Replacements in an antibody Fv against the transcriptional repressor SdpR

The starting design is an antibody Fv modelled on SdpR, a bacterial transcriptional repressor. All structures and binding outcomes here are computed predictions, and none comes from an experiment.

Target: MKPGGYEVAASARLDATFLALADPTRRAILARLALGEASVMELAAPFTMSQPAISKHLKVLERAGLVRVGQDAQRRPRRLDGEALQAASVWIEKCRAEWEANYQRLDRLLAALQRGERPGGRAPRKTSPRARR

Starting design: VH: QVQLVESGGGLVQPGRSLRLSCAASGFTFSDASMHWVRQVPGKGLEWVSGINHEDGKIVYADFVKGRFTIARDNAKNSLFLQMNSLRAEDTALYYCAKGDSDDDLRPSRMDVWGQGTTVTVSS VL: AIQMTQSPSSLSASVGDRVTITCRTSQTVIGFLNWYQQKPGKAPKLLIYDATNLQSGVPSRFSGSGYGTDFTLTISSLQPEDFATYFCQQGLYAPLAFGQGTKVEIK

Predicted complex (target, then binder):
Amino acid sequence: MKPGGYEVAASARLDATFLALADPTRRAILARLALGEASVMELAAPFTMSQPAISKHLKVLERAGLVRVGQDAQRRPRRLDGEALQAASVWIEKCRAEWEANYQRLDRLLAALQRGERPGGRAPRKTSPRARR
Amino acid sequence: QVQLVESGGGLVQPGRSLRLSCAASGFTFSDASMHWVRQVPGKGLEWVSGINHEDGKIVYADFVKGRFTIARDNAKNSLFLQMNSLRAEDTALYYCAKGDSDDDLRPSRMDVWGQGTTVTVSS
Amino acid sequence: AIQMTQSPSSLSASVGDRVTITCRTSQTVIGFLNWYQQKPGKAPKLLIYDATNLQSGVPSRFSGSGYGTDFTLTISSLQPEDFATYFCQQGLYAPLAFGQGTKVEIK
């Protein structure tokens, strides 16, 4: 994970990744490649789509950096490239974690208000602390 | 407008063969994936076979086990199912169905169906 | 082949009722699940494609939802013409597969 990967240049790469992921067919292809590399023919075999359709999707995934061609020159298998996928995952998790942190901050504030720790006001009579949510 | 008409069904003895035909009209046949689906009366639907338009990819249901052959003739706007070594369990109404021709990049759905042709396999 | 299980196998309902039919797949089909309606003596008719999309000409009281392995067809206010058998079908993997059907009958 790279904490600083959300800069302007990283945002352009991230946009390409999310655009490629915004297609359920391409996500099905990635799910298959997560189990192991496959040639275009091997990848197309279990799907209902044609081999040319799979090839077109693979080109989009390759341009986005989510897929690369493996080392077997004859089969030219495609394989998942974890770097771009990891970048998208990091961004999503960062948003989720910030959201969770804000929820925890609000929860602490509500608990403090119930204990009578209001700014600038008279202190209410003290009560038992309430369980934090 | 879009129409599929099946023919070639009939009564046959086990072990014999039949050839089903499906005549298509009202759309560009060569741009559509095509399917055979069967239904035992009072029972559910069972996908038999399909053939894609772009690369001619053919798939069969597991129960076919080499007994059936799907083919298309784009010049005649026709789909075929050659059924060999027929068994009693092949008795069904056989539908021809058209795959959506909008976008070959997506998995198949069957948007137009024929009325079916009946195959009865009994001694 | 992917196993497809519909629930319930049959149901009785009155005109105006909300009807819910579920379809479960043995492995994820992402969002590539279609729903068909079949009336006695007639061919199936496509209602919903790719889980949520209403086919052209299908009334808006029909809707679909779900992703992965669990999918739902909903009829918001059942009409007399909706008494039929409903089938789900996965389109992602070959061979294609249909659910066993759900018969919706008048109560």

Numbering is sequential along each chain. H: and L: mark the Fv's heavy and light chains, and unprefixed residues are the target's.

The Fv straddles the target loop from Pro46 to Ser50. In CDR-L3, L:Gly91, L:Leu92 and L:Ala94 make backbone hydrogen bonds to this loop, while CDR-L1 rests on the helix carrying Pro24, Thr25 and Ala28. CDR-H2 hydrogen-bonds along the loop and forms a salt bridge with Lys56, and CDR-H3 lies against Met49 and the following helix. Each trial is compared with the incumbent, the best design so far.

Trial 1, H:Lys57Arg/H:Asp102Gly/H:Asp104Pro, is predicted to impair binding. H:Lys57 hydrogen-bonds to the backbone of Ala44, Ala45 and Phe47, whereas the aspartates make little or no contact. The variant has no reliable pose. Glycine and proline may reshape CDR-H3, but their effects are not isolated.

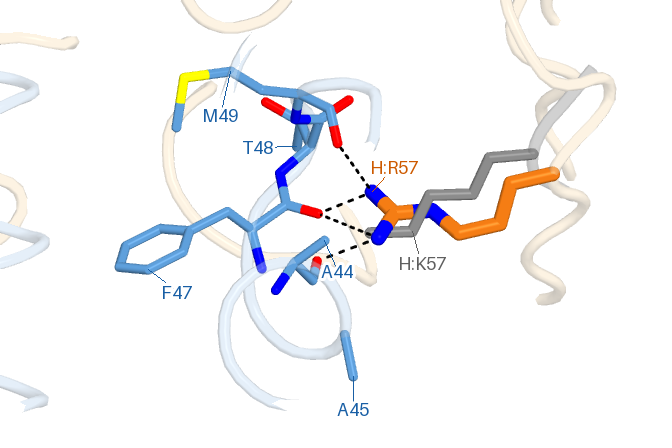
H:Lys57Arg near Ala44, Ala45 and Phe47, with the old side chain gray, the new one orange and target residues blue. In every panel, a dashed line is a polar contact in that particular model; the discussion ignores those that don't recur across predictions.

In trial 2, L:Phe32Arg/L:Tyr93Lys brings a predicted loss. The original rings cover Pro24 and Thr25, and Pro46 and Phe47, respectively. Charged side chains plausibly suit these largely nonpolar patches poorly, and the variant's placement is uncertain.

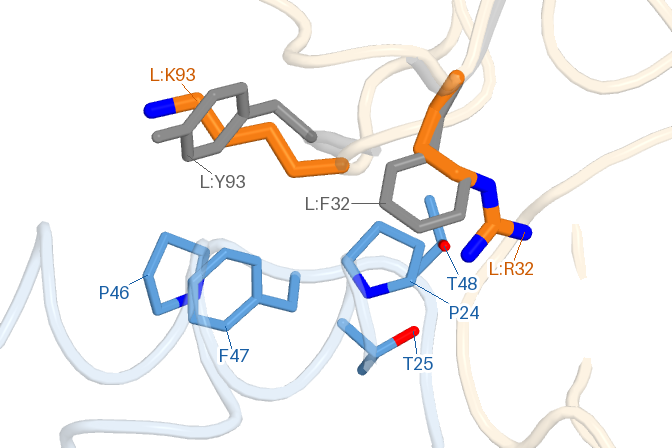
L:Phe32Arg/L:Tyr93Lys laid onto the earlier pose, near Pro24, Thr25, Pro46 and Phe47.

Trial 3 makes H:Glu54Met/H:Asp104Ile/L:Ile30Val, also a predicted loss. Methionine cannot reproduce the H:Glu54 salt bridge to Lys56, and valine offers less surface to Pro24 and Ala28; H:Asp104 only grazes Ala53. Without a dependable pose, the cause stays open.

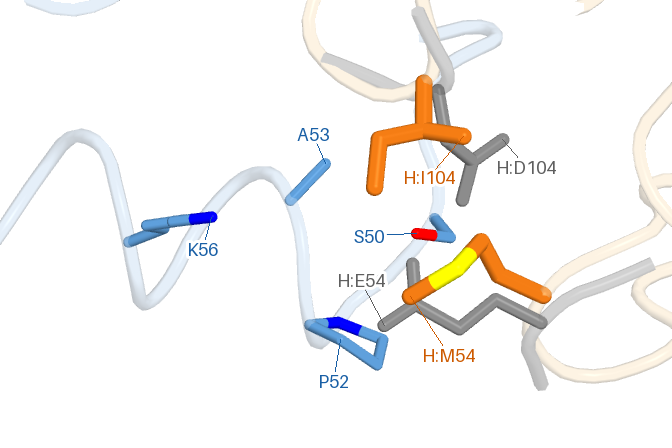
H:Glu54Met and H:Asp104Ile near Ser50, Pro52, Ala53 and Lys56.

L:Leu92Asn/L:Tyr93Phe, in trial 4, is predicted to impair binding. Phenylalanine retains a ring, but asparagine puts a polar amide where leucine meets Ala28 and Phe47. That mismatch may explain why no convincing complex emerges, though both replacements could contribute.

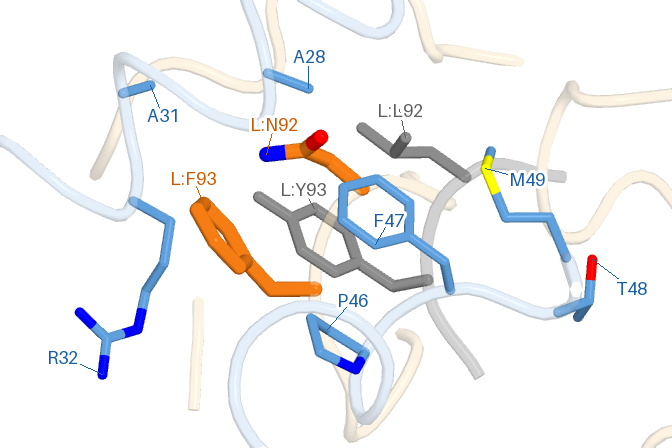
L:Leu92Asn/L:Tyr93Phe near Ala28, Pro46 and Phe47.

Trial 5, H:Asp104Glu/H:Pro107Ala/L:Leu96Pro, gives a predicted loss. Besides lengthening a peripheral acid, it alters the proline against Met49 and the leucine against Thr48. Both changes could disturb packing and loop shape, but the new pose is too uncertain to tell.

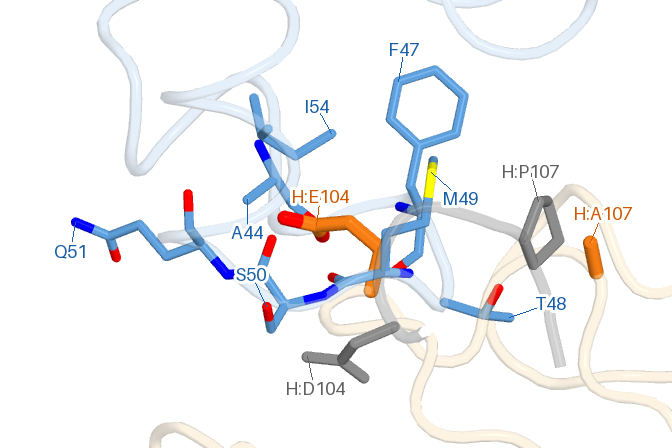
H:Asp104Glu and H:Pro107Ala laid onto the earlier pose, near Thr48, Met49 and Ser50.

In trial 6, L:Leu92His alone is predicted to impair binding. The Fv no longer docks convincingly. A flat, polar imidazole probably fits Ala28 and Phe47 less well than leucine, and could displace the backbone that pairs with Thr48.

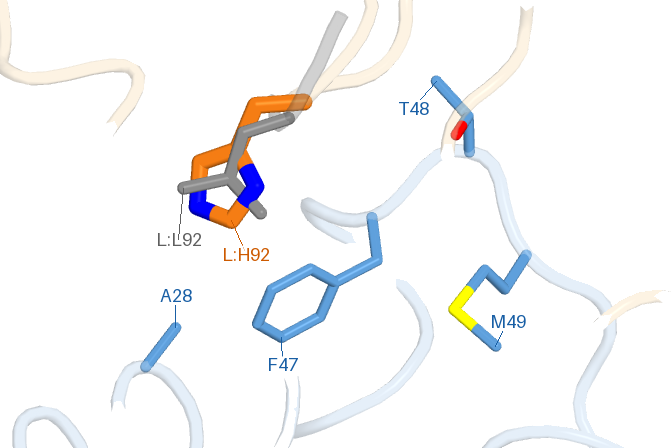
L:Leu92His near Ala28, Phe47 and Thr48.

H:Glu54Trp/H:Leu105Phe yields a predicted loss in trial 7. Tryptophan removes the charge facing Lys56, while phenylalanine adds bulk where leucine nestles against Ala53, Lys56 and His57. Either could account for the lack of a settled pose.

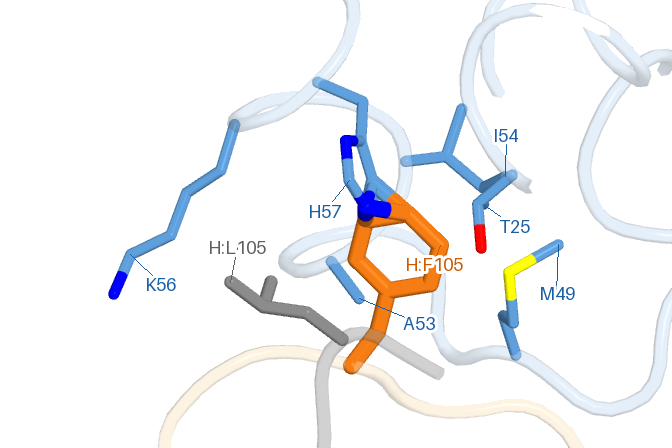
H:Leu105Phe near Ala53, Lys56 and His57.

Trial 8 is H:Pro107Asp, which is predicted to impair binding. Proline provides a rigid, nonpolar contact with Met49. Aspartate substitutes a charge and frees the backbone, likely reasons that the variant cannot be placed reliably.

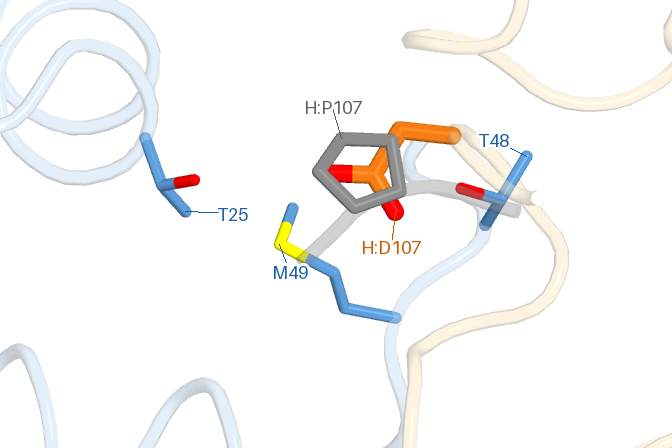
H:Pro107Asp laid onto the earlier pose, near Thr25, Thr48 and Met49.

For trial 9, L:Tyr93Ile, the outcome is a predicted loss. Tyrosine lies against Pro46 and Phe47, whereas isoleucine leaves the pose in doubt. Since it is also hydrophobic, its shape, branched close to the backbone, may be the difficulty. The starting design remains the incumbent.

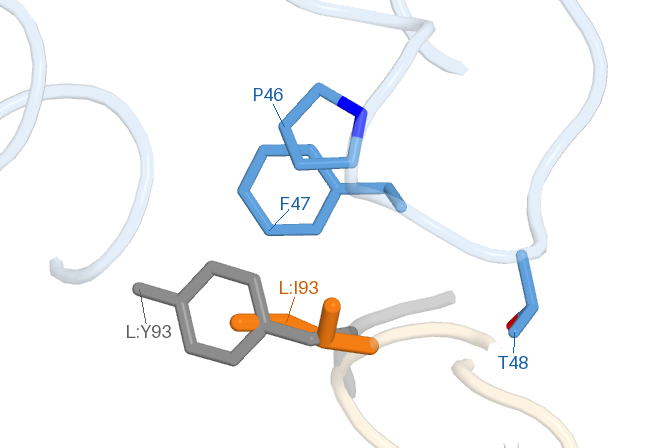
L:Tyr93Ile near Pro46, Phe47 and Thr48.

Trial 10, L:Gly31Ile, is predicted to improve binding greatly. Glycine has no steady contact, but isoleucine reaches Pro24, and L:Leu92 now also touches Met49. Added nonpolar packing apparently outweighs losing the H:Glu54 contact with Pro52 and the H:Ser108 backbone hydrogen bond to Thr48. This variant becomes the incumbent.

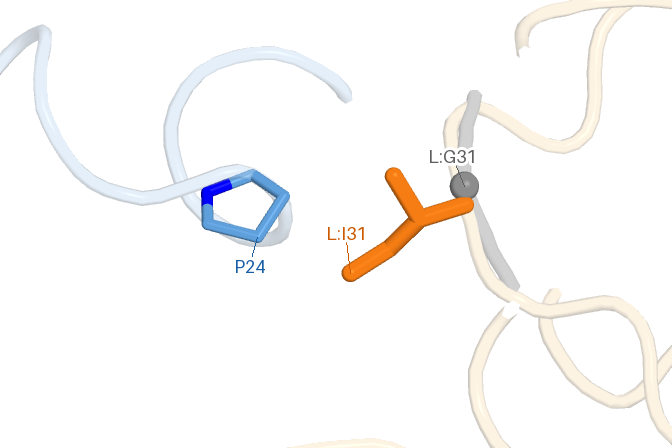
L:Gly31Ile beside Pro24.

In trial 11, H:Lys57Arg/L:Phe32Met brings a large predicted loss. Lysine here bonds to the backbone of Ala44, Phe47 and Met49, and arginine can in principle donate similar bonds. Methionine gives up the rigid ring over Pro24 and Thr25. No trustworthy pose shows which matters.

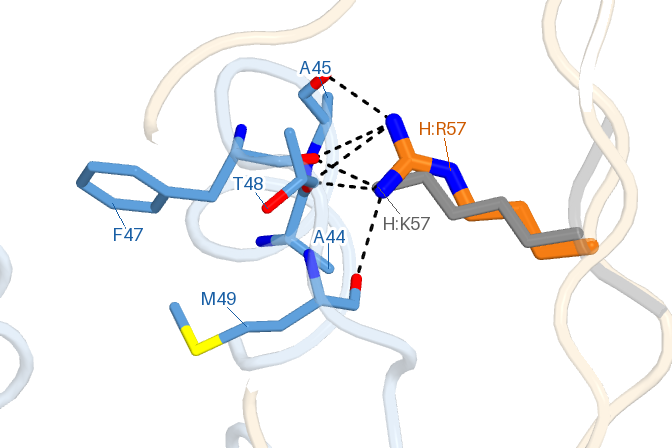
H:Lys57Arg near Ala44, Phe47 and Met49.

L:Leu92Val/L:Ala94Lys, trial 12, is predicted to impair binding severely. Shorter valine may fall short of Ala28, Phe47 and Met49, while lysine adds a charge where the backbone pairs with Pro46. The variant finds no clear seat, and L:Gly31Ile remains the only retained replacement.

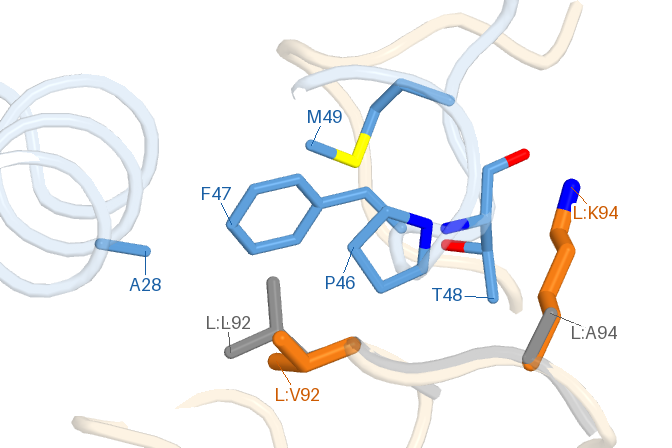
L:Leu92Val/L:Ala94Lys laid onto the earlier pose, near Ala28, Pro46, Phe47 and Thr48.

Trial 13, L:Ile30Phe/L:Ala94His, gives a predicted gain. Phenylalanine keeps the Ala28 contact and trades Pro24 for Ala31. Histidine preserves the backbone bond to Pro46 and adds packing against Thr48. H:Glu54 regains Pro52 and H:Ser108 both bonds to and touches Thr48, although L:Tyr67 loses its hydrogen bond to Arg27. Broader coverage may explain the gain, and both replacements are kept.

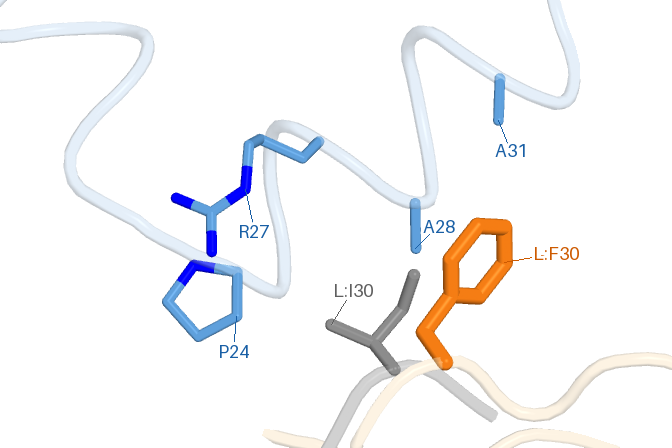
L:Ile30Phe near Pro24, Ala28 and Ala31.

H:Lys57Arg/H:Ser108Ala is predicted to improve binding in trial 14. Arginine maintains hydrogen bonds to the backbone of Ala44, Ala45 and Phe47 and adds packing on Ala45; its guanidinium suits the carbonyls exposed at a helix end. Alanine retains serine's Thr48 contacts, while H:Asn52 loses its bond there. The pair joins the incumbent, suggesting that arginine's partners caused the losses in trials 1 and 11, though the background also differs.

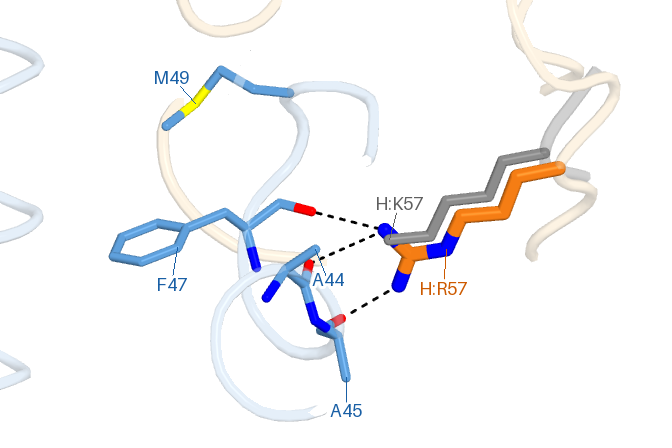
H:Lys57Arg near Ala44, Ala45 and Phe47.

Trial 15 combines H:Asp31Ser/H:Gly99Ala/L:Gly91Val for a predicted gain. Neither heavy-chain position steadily touches the target before or after, and valine keeps glycine's backbone bond to Thr48. L:Phe30 shifts from Ala31 to Arg27, and H:Ala108 leaves Thr48. These contacts do not explain the gain, though replacing glycines may stiffen the loops. All three are carried forward.

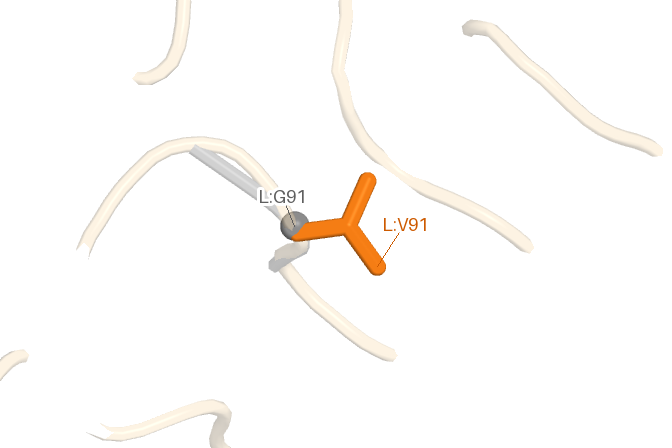
L:Gly91Val, with no target residue close enough to be drawn.

In trial 16, L:Phe32Leu is predicted to impair binding. Leucine still touches Pro24 but misses Thr25, and a new salt bridge between H:Arg106 and Asp23 does not compensate. The ring's broad face seems important, consistent with the losses involving arginine and methionine here.

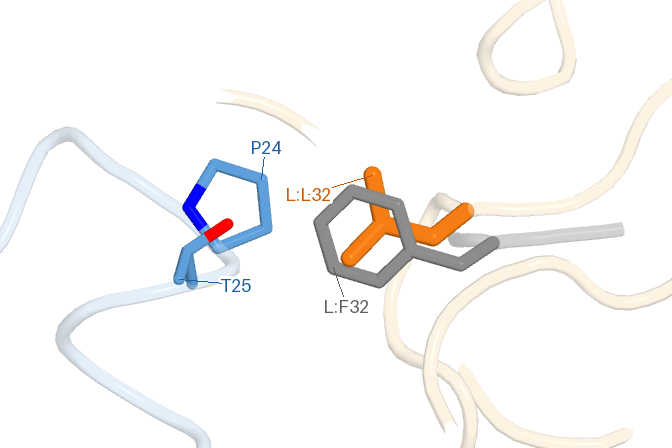
L:Phe32Leu near Pro24 and Thr25.

Trial 17, L:Tyr93Leu, leaves predicted binding about unchanged and is not kept. Leucine covers Pro46 and Phe47 as tyrosine does, while L:Leu92 loses Met49. A ring thus seems dispensable in this background; isoleucine's earlier loss could reflect either its shape or the different incumbent.

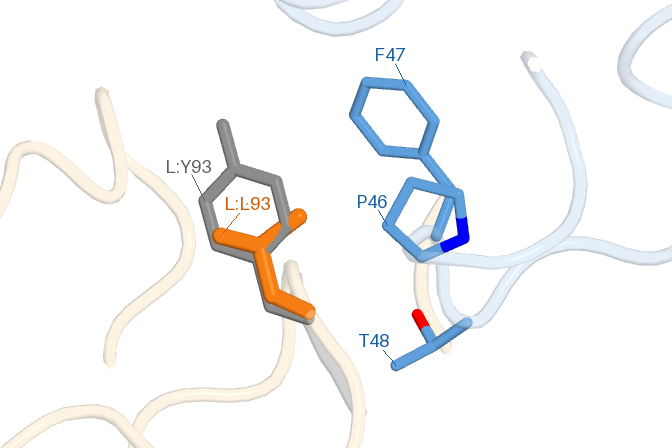
L:Tyr93Leu near Pro46, Phe47 and Thr48.

The best design overall comes from trial 15, with a confidently modelled interface and a large predicted gain over the start. It carries H:Asp31Ser/H:Lys57Arg/H:Gly99Ala/H:Ser108Ala and L:Ile30Phe/L:Gly31Ile/L:Gly91Val/L:Ala94His.

Final design: VH: QVQLVESGGGLVQPGRSLRLSCAASGFTFSSASMHWVRQVPGKGLEWVSGINHEDGRIVYADFVKGRFTIARDNAKNSLFLQMNSLRAEDTALYYCAKADSDDDLRPARMDVWGQGTTVTVSS VL: AIQMTQSPSSLSASVGDRVTITCRTSQTVFIFLNWYQQKPGKAPKLLIYDATNLQSGVPSRFSGSGYGTDFTLTISSLQPEDFATYFCQQVLYHPLAFGQGTKVEIK

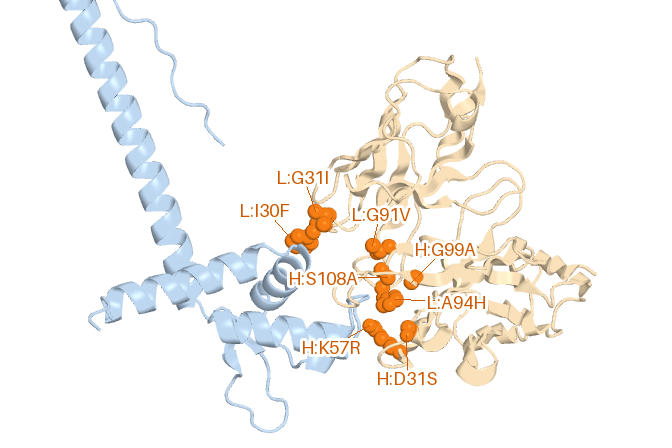
The final complex, with the target pale blue, the Fv pale orange and side chains that differ from the start as orange spheres.

Against SdpR, the predictions favor a CDR-L3 backbone paired with Pro46 and Thr48 and surrounded by nonpolar packing: leucine at L:92, tyrosine or leucine at L:93, and proline at H:107 against Met49. The Pro24 helix favors hydrophobic cover from isoleucine at L:31, the clearest single gain, and phenylalanine at L:32. Phenylalanine at L:30 and histidine at L:94 help as a pair. On the heavy-chain side, the favored designs keep glutamate at H:54 facing Lys56, aspartate at H:55 by Ser50 and Gln51, arginine or lysine at H:57 for the target's backbone carbonyls, and leucine at H:105.

The predictions most directly argue against histidine at L:92, aspartate at H:107, leucine at L:32 and, in the starting background, isoleucine at L:93. Combined replacements also caution, less firmly, against removing the H:54 charge or placing charges on the nonpolar patches.